Target, a recombinase domain-containing protein from Desulfobacteraceae bacterium IS3 (possibly a single domain of it): MTEKRTDILLDDIKNNLLKIKEYRDMGIPVRKLREYTLPIKNDLKEWILDQRSQNISYQKIEAKLHQEGVLTLSGKRKWDSRTICKIEKGKVLK

Starting nanobody, numbered sequentially rather than by an antibody scheme: QVQLQESGGGLVQAGGSLRLSCAASGGTSSINIMAWFRQAPGKAREFAAGIFWSDGITDYEDSVKGRFTISRDNAKNTMYLQMNSLKPEDTAVYYCAAGDYDFFDFTDDEDDYDYWGKGTQVTVSS

Predicted complex (target, then binder):
């Protein structure tokens, strides 16, 4: 994956997580949004796998997500390496 | 390595109440979400209720909403499920599940939970 394509993917992930936060703030249960959340989880996996293929550590991935202002899956601002590892190693969701 | 133990199951008449407990032990500092799943005879296991461990945000399956209340005691690493107005269709084995995985949190996908209890039987007689 090219550097420019990787940046586009991360920006898409960022924007989609913001949309999920908007729905959550409206009181919509996130579990009812699976048609929207599953693609985000798969896109995160793709992006993380690309970073890991370049020998970028989980800690550096965490720092990049913080630097770019990407919300966590639950809408928080602080990632942790355990979550990043689980996304990398989890199933592809459909 | 998180270990989960359910308790509080039993036999109760329709309209009655029951309180389930799930005690977590081991590496519990990593727990991010906990949930109750249930499996009725001959059916797939399904999500009933979930709770975010850090801030206590909860969610419920529609069939139990208003009757079941999930709660937590962070000091005891214990999750509870208060079940009121029980119906025969609530008869199931109830499983405690936990994840150290911060995904959308109110997921009904079993694969998002890494740790599981052995289950406790709840039987609601008519």
């Amino acid at each position: 994956m090219t550097e420019k394509r990787t940046d586009i993917l991360l920006d898409d992930i960022k924007n989609n997580l913001l949309k999920i936060k908007e729905y959550r703030d409206m009181g919509i249960p996130v579990r009812k949004l699976r048609e929207y959340t599953l693609p985000i989880k798969n896109d995160l996996k793709e992006w993380i796998l690309d970073q890991r293929s370049q020998n970028i550590s989980y800690q550096k991935i965490e720092a990049k997500l913080h630097q770019e202002g990407v919300l966590t899956l639950s809408g928080k601002r602080k990632w942790d390496s355990r979550t990043i590892c689980k996304i990398e190693k989890g199933k592809v969701l459909k | 390595q998180v270990q989960l133990q359910e308790s509080g199951g039993g036999l109760v008449q329709a309209g009655g109440s029951l309180r389930l407990s799930c005690a977590a032990s081991g590496g519990t500092s990593s727990i991010n979400i906990m949930a109750w799943f249930r499996q009725a005879p001959g059916k797939a296991r399904e999500f009933a209720a979930g709770i975010f461990w850090s801030d206590g945000i909860t969610d419920y399956e529609d069939s139990v909403k208003g009757r079941f209340t999930i709660s937590r005691d962070n000091a005891k690493n214990t999750m509870y499920l208060q079940m009121n107005s029980l119906k025969p269709e609530d008869t199931a084995v109830y499983y405690c599940a936990a994840g150290d995985y911060d995904f959308f949190d109110f997921t009904d996908d079993e694969d998002d939970y890494d740790y599981w209890g052995k289950g406790t039987q709840v039987t609601v007689s008519s």

The site on the target combined a hydrophobic patch (Leu17, Ile20, Val30, Ile40, Leu73), polar residues (Thr72, Ser74, Thr83) and many basic side chains, including Arg31, Lys32, Lys41, Lys86 and Lys91. The starting nanobody set Phe104 of its CDR3 loop against the patch and met the positive charges with acidic residues from CDR2, CDR3 and the framework.

All structures and binding outcomes here were computed, and none was measured. Each mutant was made from the working design, the best one up to that point, and compared with it.

## Positions 52, 105 and 106

With Phe52→Tyr/Asp105→Gly/Phe106→Leu, the binder was predicted to rank far above the starting design. Tyr52 in CDR2 and Leu106 in CDR3 only grazed the target around Val30, and position 105 made no lasting contact before or after. The pose shifted, however: the binder's Phe103 gained packing on target Leu44 and Thr72 and a backbone hydrogen bond with Leu73, while its Tyr101 left target Lys86. No single mutation could be credited, and all three entered the working design.

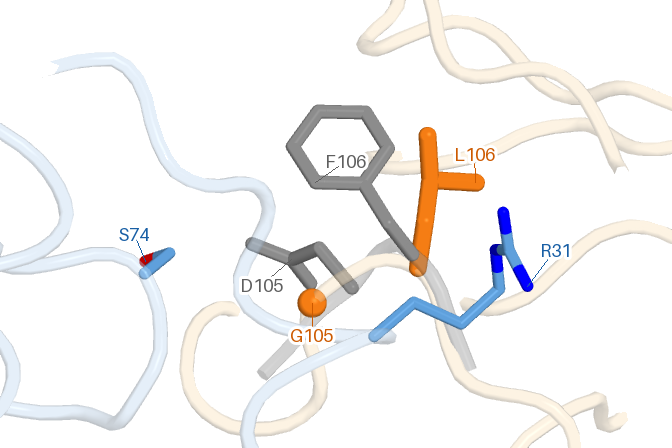
Asp105→Gly and Phe106→Leu near target Arg31 and Ser74, with old side chains in gray, new ones in orange and target residues in blue. Dashes in these pictures mark polar contacts in a single prediction; some don't hold up in repeat predictions, and the text doesn't count them.

## Position 103

The Phe103→Gly substitution enhanced predicted affinity and was carried forward. This CDR3 phenylalanine had packed broadly on the target, including Leu44, Trp79 and Ile87. Glycine gave that up and moved its backbone hydrogen bond from target Leu73 to Ser74, while the binder's Phe104 gained packing on target Leu17 and Ile20. A small, flexible residue probably let its neighbor settle into the hydrophobic patch.

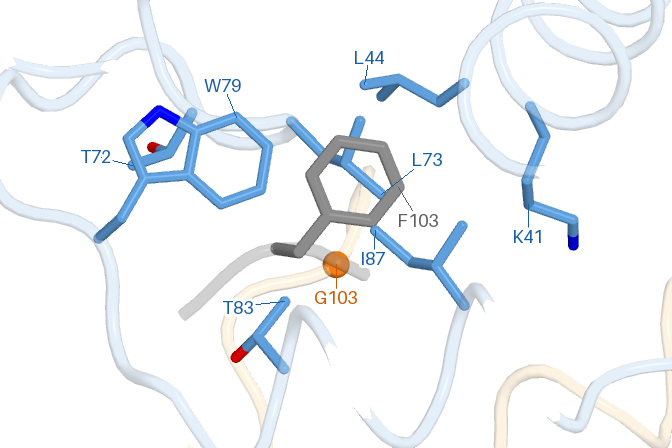
Phe103→Gly with target Leu44, Leu73, Trp79 and Ile87.

## Position 115

The binder with Tyr115→Leu roughly matched the working design in predicted binding and was not kept. Neither side chain at this CDR3 position touched the target consistently, so there was presumably little to gain or lose.

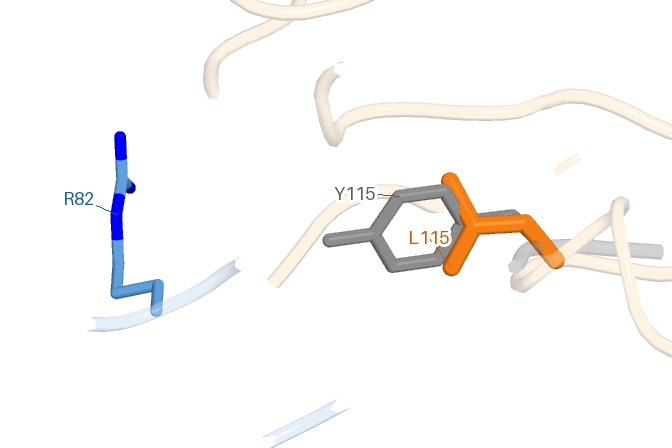
Tyr115→Leu with target Arg82.

## Position 101

Tyr101→Ile was predicted to benefit binding and joined the working design. In CDR3, tyrosine had packed only on target Lys86, whereas isoleucine also reached Arg82 and Thr83. Arginine and lysine have hydrocarbon stems beneath their charges, which a compact, branched side chain may fit well. The binder's Asp112 also gained a backbone hydrogen bond to target Lys86, although its Asp102 lost a hydrogen bond to target Thr72.

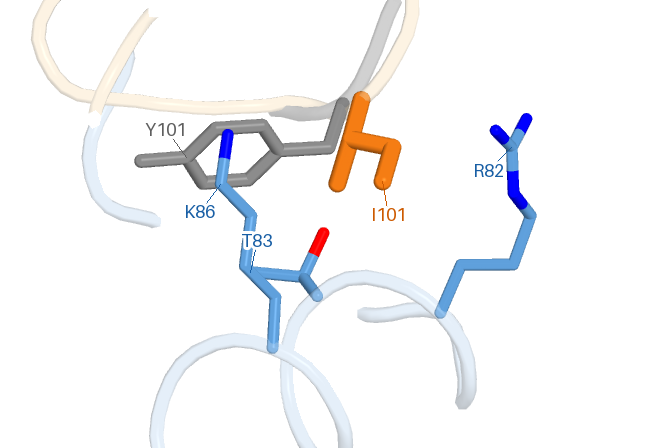
Tyr101→Ile with target Arg82, Thr83 and Lys86.

## Positions 103, 106 and 108

Relative to the working design, Gly103→Met/Leu106→Phe/Asp108→Ala made the modelled interaction far weaker and was discarded. Met103 packed on target Leu44, Thr72 and Trp79 but lost glycine's backbone bond with Ser74. Phe106 lacked leucine's backbone bond with target Arg31, and Ala108 could not keep aspartate's salt bridge to that arginine. The pose shifted, and the binder's Phe104 left target Ile20. Any of these CDR3 mutations could have contributed.

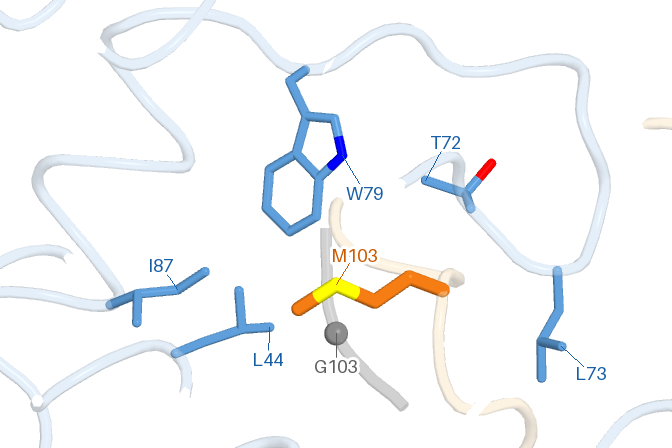
Gly103→Met with target Leu44, Thr72 and Trp79, the old binder laid onto the new pose.

## Position 102

With Asp102→Glu, the binder likely ranked alongside the working design, so aspartate stayed. Glutamate preserved this CDR3 position's hydrogen bonds to target Ser74 and Thr83 and added one to Thr72. Elsewhere, the binder's Asp100 lost its salt bridge to target Arg82 and its Gly103 lost the bond with Ser74, so gains and losses may have cancelled.

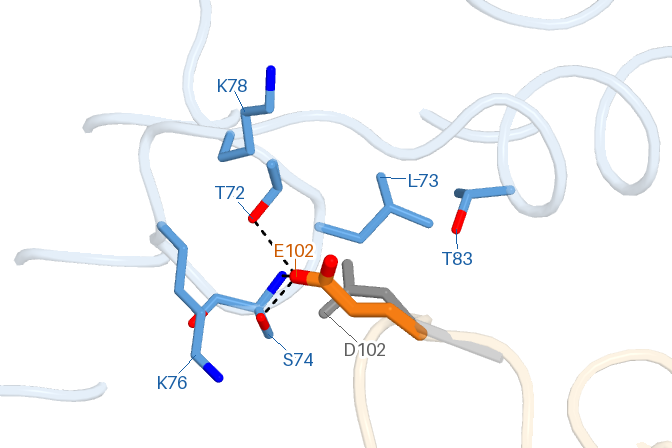
Asp102→Glu with target Thr72, Ser74 and Thr83.

## Positions 101, 106 and 109

The Ile101→Glu/Leu106→Glu/Asp109→Tyr substitutions sharply reduced predicted affinity and were dropped. In CDR3, Ile101 had packed around target Thr83, Leu106 had bonded with the Arg31 backbone, and Asp109 had brushed Lys41 and Leu93. The mutant could not be placed reliably on the target, so contacts could not explain the result. Replacing hydrophobic side chains with charged ones may have been costly even on this basic surface.

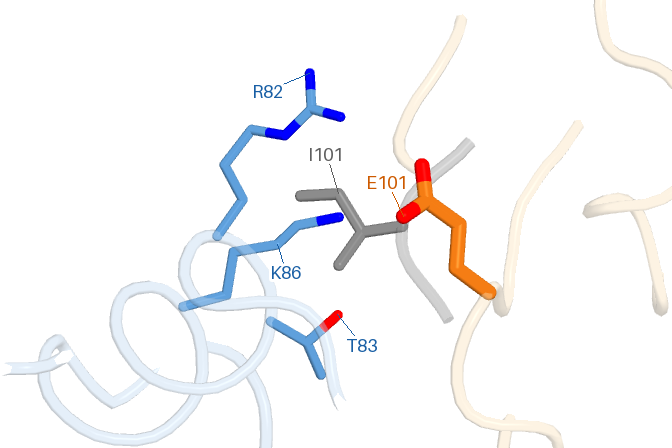
Ile101→Glu with target Arg82, Thr83 and Lys86.

## Position 102 with valine

The binder with Asp102→Val badly underperformed the working design in the prediction and was set aside. Valine packed on target Lys86 but lost aspartate's hydrogen bonds to Ser74 and Thr83, and the binder's Ile101 lost all its packing. Since glutamate had been tolerated, a side chain able to accept a hydrogen bond probably helped hold this stretch of CDR3 in place.

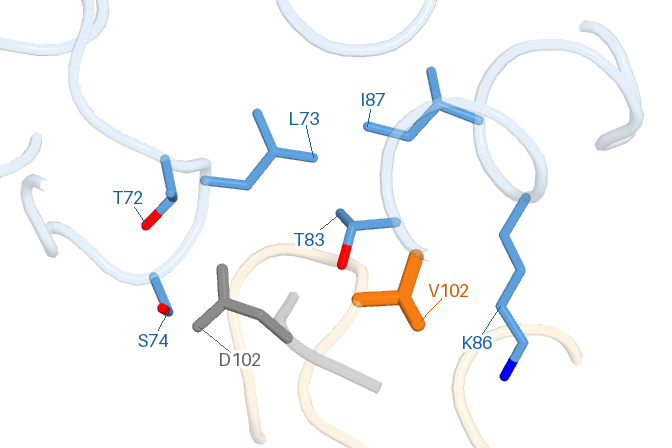
Asp102→Val with target Ser74, Thr83 and Lys86.

## Position 106

Leu106→Phe alone was predicted to be highly detrimental to binding, and leucine was retained. The ring packed on target Val30, Arg31, Arg34 and Leu38, but the backbone bond with Arg31 disappeared. The pose shifted, separating framework residues Phe47 and Asp62 from target Arg31 and Lys32. The larger side chain apparently found its contacts at the expense of the wider interface. This reversal also suggested that Leu106 had contributed to the first mutant's gain.

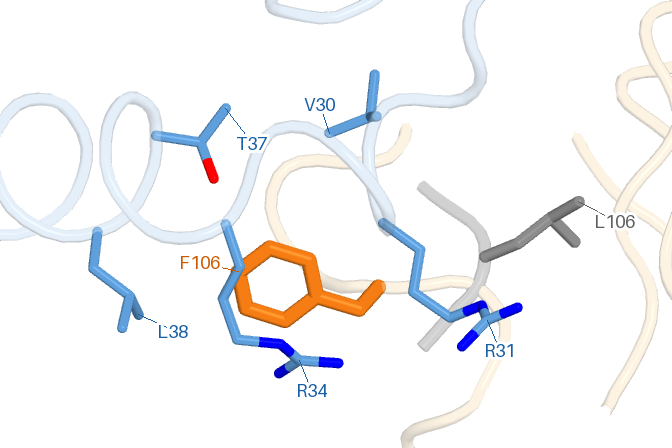
Leu106→Phe with target Val30, Arg31, Arg34 and Leu38, the old binder laid onto the new pose.

## Position 103 with proline

Relative to the working design, Gly103→Pro made the predicted interaction much weaker and was rejected. Proline only skimmed target Leu73, and glycine's backbone bond with Ser74 was gone. The binder's Phe104 also lost its packing on target Ile20 and its backbone bond to Arg24. Proline restricts the backbone and has no amide hydrogen to donate, and either property could have disturbed the loop.

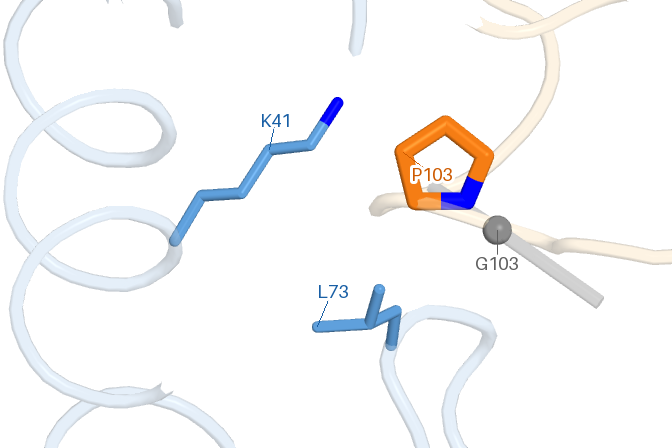
Gly103→Pro with target Lys41 and Leu73.

## Position 59

With Asp59→Leu, the binder was predicted to rank far below the working design, which stayed unchanged. This CDR2 aspartate had formed a salt bridge with target Arg31, something leucine cannot do. The lost charge pair was a plausible cause, though an uncertain one, because no dependable pose emerged for the mutant.

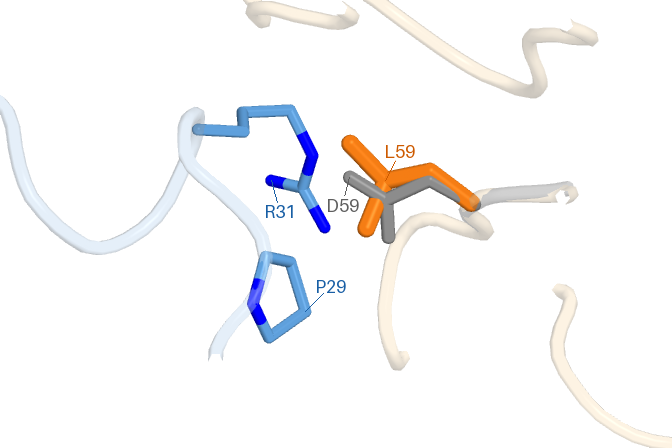
Asp59→Leu with target Pro29 and Arg31, the mutant laid onto the earlier design's pose.

## Position 112

The Asp112→Thr substitution greatly reduced computed affinity and was not adopted. In CDR3, aspartate had made a salt bridge with target Lys41 and a backbone hydrogen bond to Lys86, whereas threonine held no stable contact. The pose shifted, and the binder's Ile101 came away from target Thr83 and Lys86. A polar but uncharged side chain seemed insufficient to anchor this part of the loop.

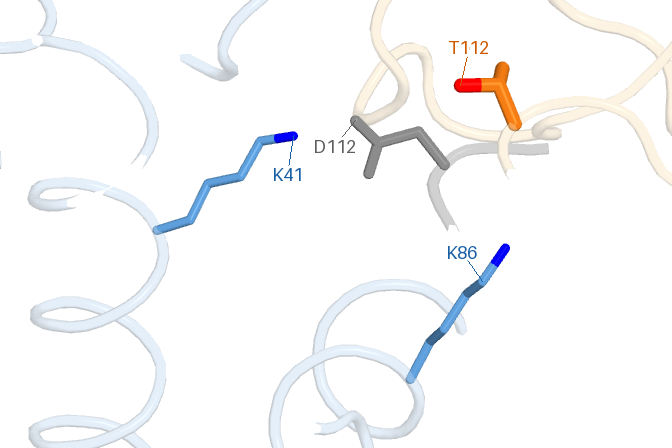
Asp112→Thr with target Lys41 and Lys86.

## Position 104

The binder with Phe104→Leu fell far short of the working design in predicted binding and was dropped. Leucine kept the backbone bond to target Arg24 and the packing on Thr37, Lys41 and Leu73, but no longer reached Leu17, Ile20, Val30 or Ile40. Hydrophobicity alone was apparently not enough, and the patch seemed to need the size and shape of the phenyl ring.

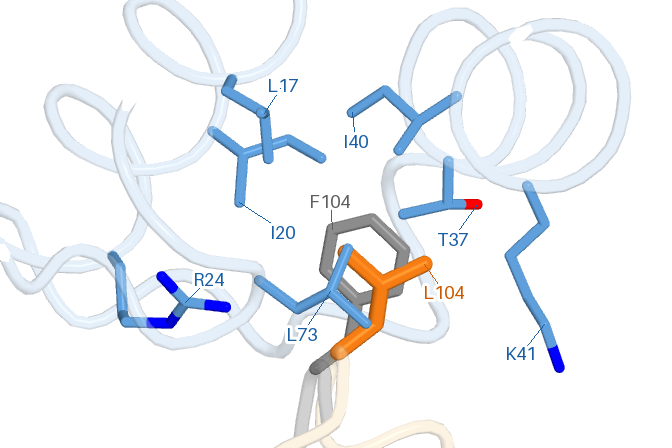
Phe104→Leu with target Leu17, Ile20, Thr37, Ile40 and Leu73.

## Position 111

Asp111→Tyr was likely neutral for binding and was not carried forward. This CDR3 aspartate had packed on target Lys91 and formed a salt bridge with it. Tyrosine kept the packing and offered a hydrogen bond instead, suggesting that the negative charge was replaceable here.

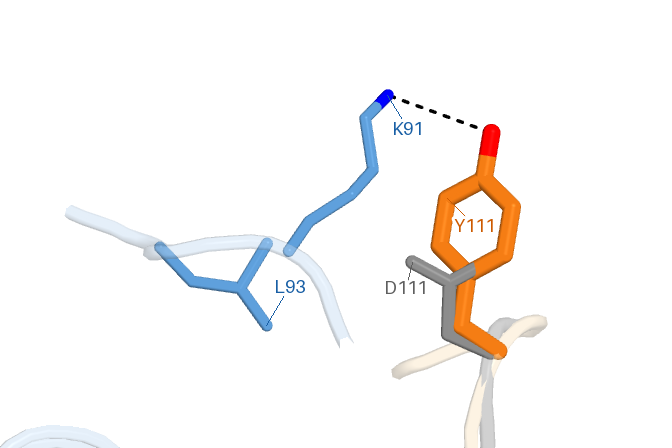
Asp111→Tyr with target Lys91 and Leu93.

## Position 104 with tyrosine

Relative to the working design, Phe104→Tyr made the computed interaction far weaker, so phenylalanine remained. Of its contacts, tyrosine retained only packing on target Lys41 and Leu73, losing most of the hydrophobic patch and the backbone bond to Arg24. The added hydroxyl probably fitted poorly, as burying a polar group without a partner is costly.

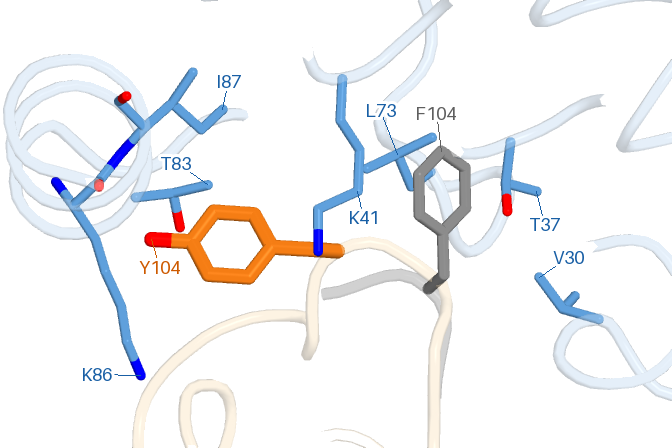
Phe104→Tyr with target Val30, Thr37, Lys41 and Leu73.

## Position 107

With Thr107→Ile, the binder was expected to rank far below the working design, and threonine was kept. This CDR3 residue had touched target Val30 and Arg31 only lightly, and isoleucine made no persistent contact, so the local contacts explained little. The pose shifted, however, and the binder's Asp100 and Ile101 both left target Arg82. Threonine may have supported the loop's shape.

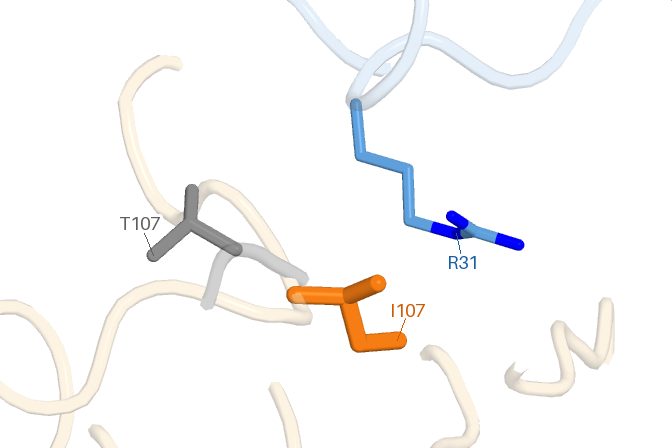
Thr107→Ile with target Arg31, the old binder laid onto the new pose.

## Positions 101, 104 and 106

The Ile101→Val/Phe104→Pro/Leu106→Phe substitutions cut predicted affinity steeply and were discarded. Val101 preserved isoleucine's contacts, but Pro104 kept only target Leu73 from phenylalanine's broad footprint. Phe106 exchanged the backbone bond with target Arg31 for packing on Thr37, Leu38 and Lys41. The outcome agreed with the single mutants at 104 and 106, while leaving valine's own effect unknown.

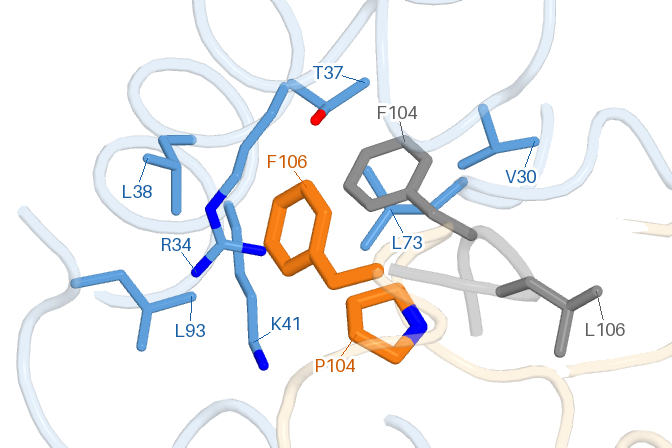
Phe104→Pro and Leu106→Phe with target Thr37, Leu38, Lys41 and Leu73.

## Position 111 with glutamine

The binder with Asp111→Gln was predicted to match the working design, which was left as it was. Glutamine gave up the salt bridge with target Lys91 but packed on Gly90 and Lys91 and hydrogen-bonded to the Lys91 backbone. As with tyrosine, other contacts appeared to compensate for the charge.

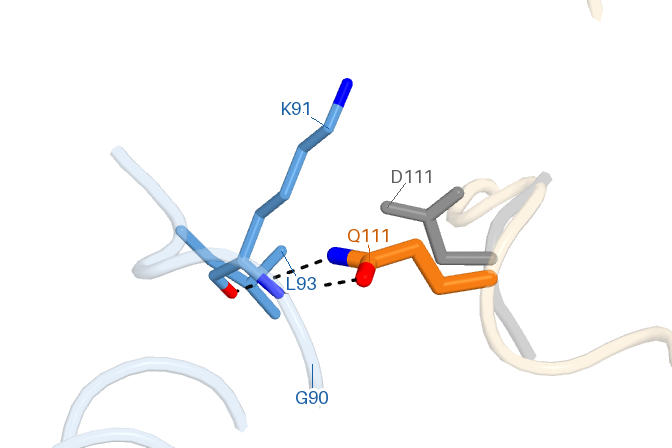
Asp111→Gln with target Gly90, Lys91 and Leu93.

## Position 102 with phenylalanine

Asp102→Phe was predicted to be strongly detrimental to binding and was not kept. The ring packed on target Thr83 and Lys86, but the hydrogen bonds to Ser74 and Thr83 vanished, as did the packing of the binder's Ile101. Like valine, phenylalanine seemed to take over its neighbor's surface while abandoning the polar contacts.

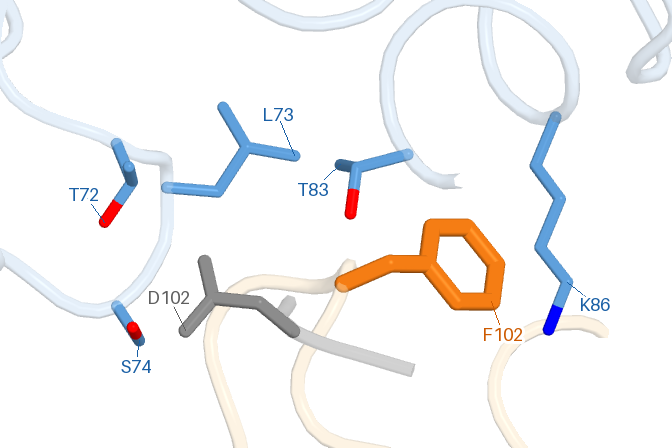
Asp102→Phe with target Ser74, Thr83 and Lys86.

## The final design

The best design overall carried Phe52→Tyr/Tyr101→Ile/Phe103→Gly/Asp105→Gly/Phe106→Leu. It was predicted to bind far better than the starting nanobody, with a confidently modelled interface.

Final sequence: QVQLQESGGGLVQAGGSLRLSCAASGGTSSINIMAWFRQAPGKAREFAAGIYWSDGITDYEDSVKGRFTISRDNAKNTMYLQMNSLKPEDTAVYYCAAGDIDGFGLTDDEDDYDYWGKGTQVTVSS

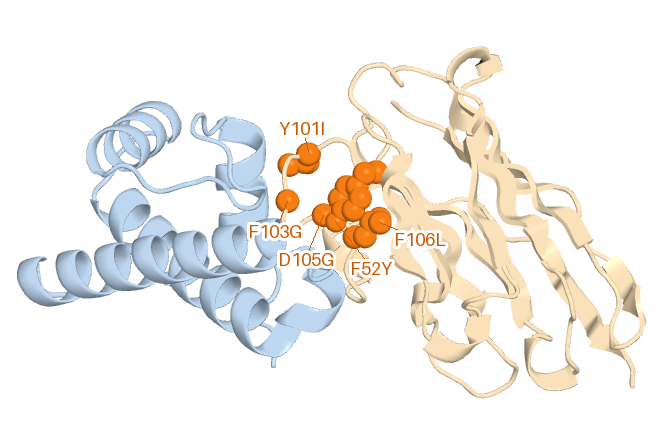
The whole final complex, with the target in pale blue, the binder in pale orange and side chains that differ from the start as orange spheres.

The predictions favored a binder that used CDR3 to fill the target's hydrophobic patch with Phe104, beside a flexible Gly103 whose backbone bonded with target Ser74. They favored compact hydrophobic side chains in Ile101, against target Arg82, Thr83 and Lys86, and Leu106, next to target Arg31. Acidic residues were preferred at binder positions 59, 102 and 112, facing target Arg31, Ser74 and Lys41 respectively, while positions 111 and 115 tolerated the changes tried.

The predictions argued against smaller or more polar residues at binder position 104, phenylalanine or proline at 103, hydrophobic side chains at 102, phenylalanine at 106, isoleucine at 107, and removing the charge at 59 or 112. Extra packing by one residue was generally disfavored when it displaced the contacts of its neighbors.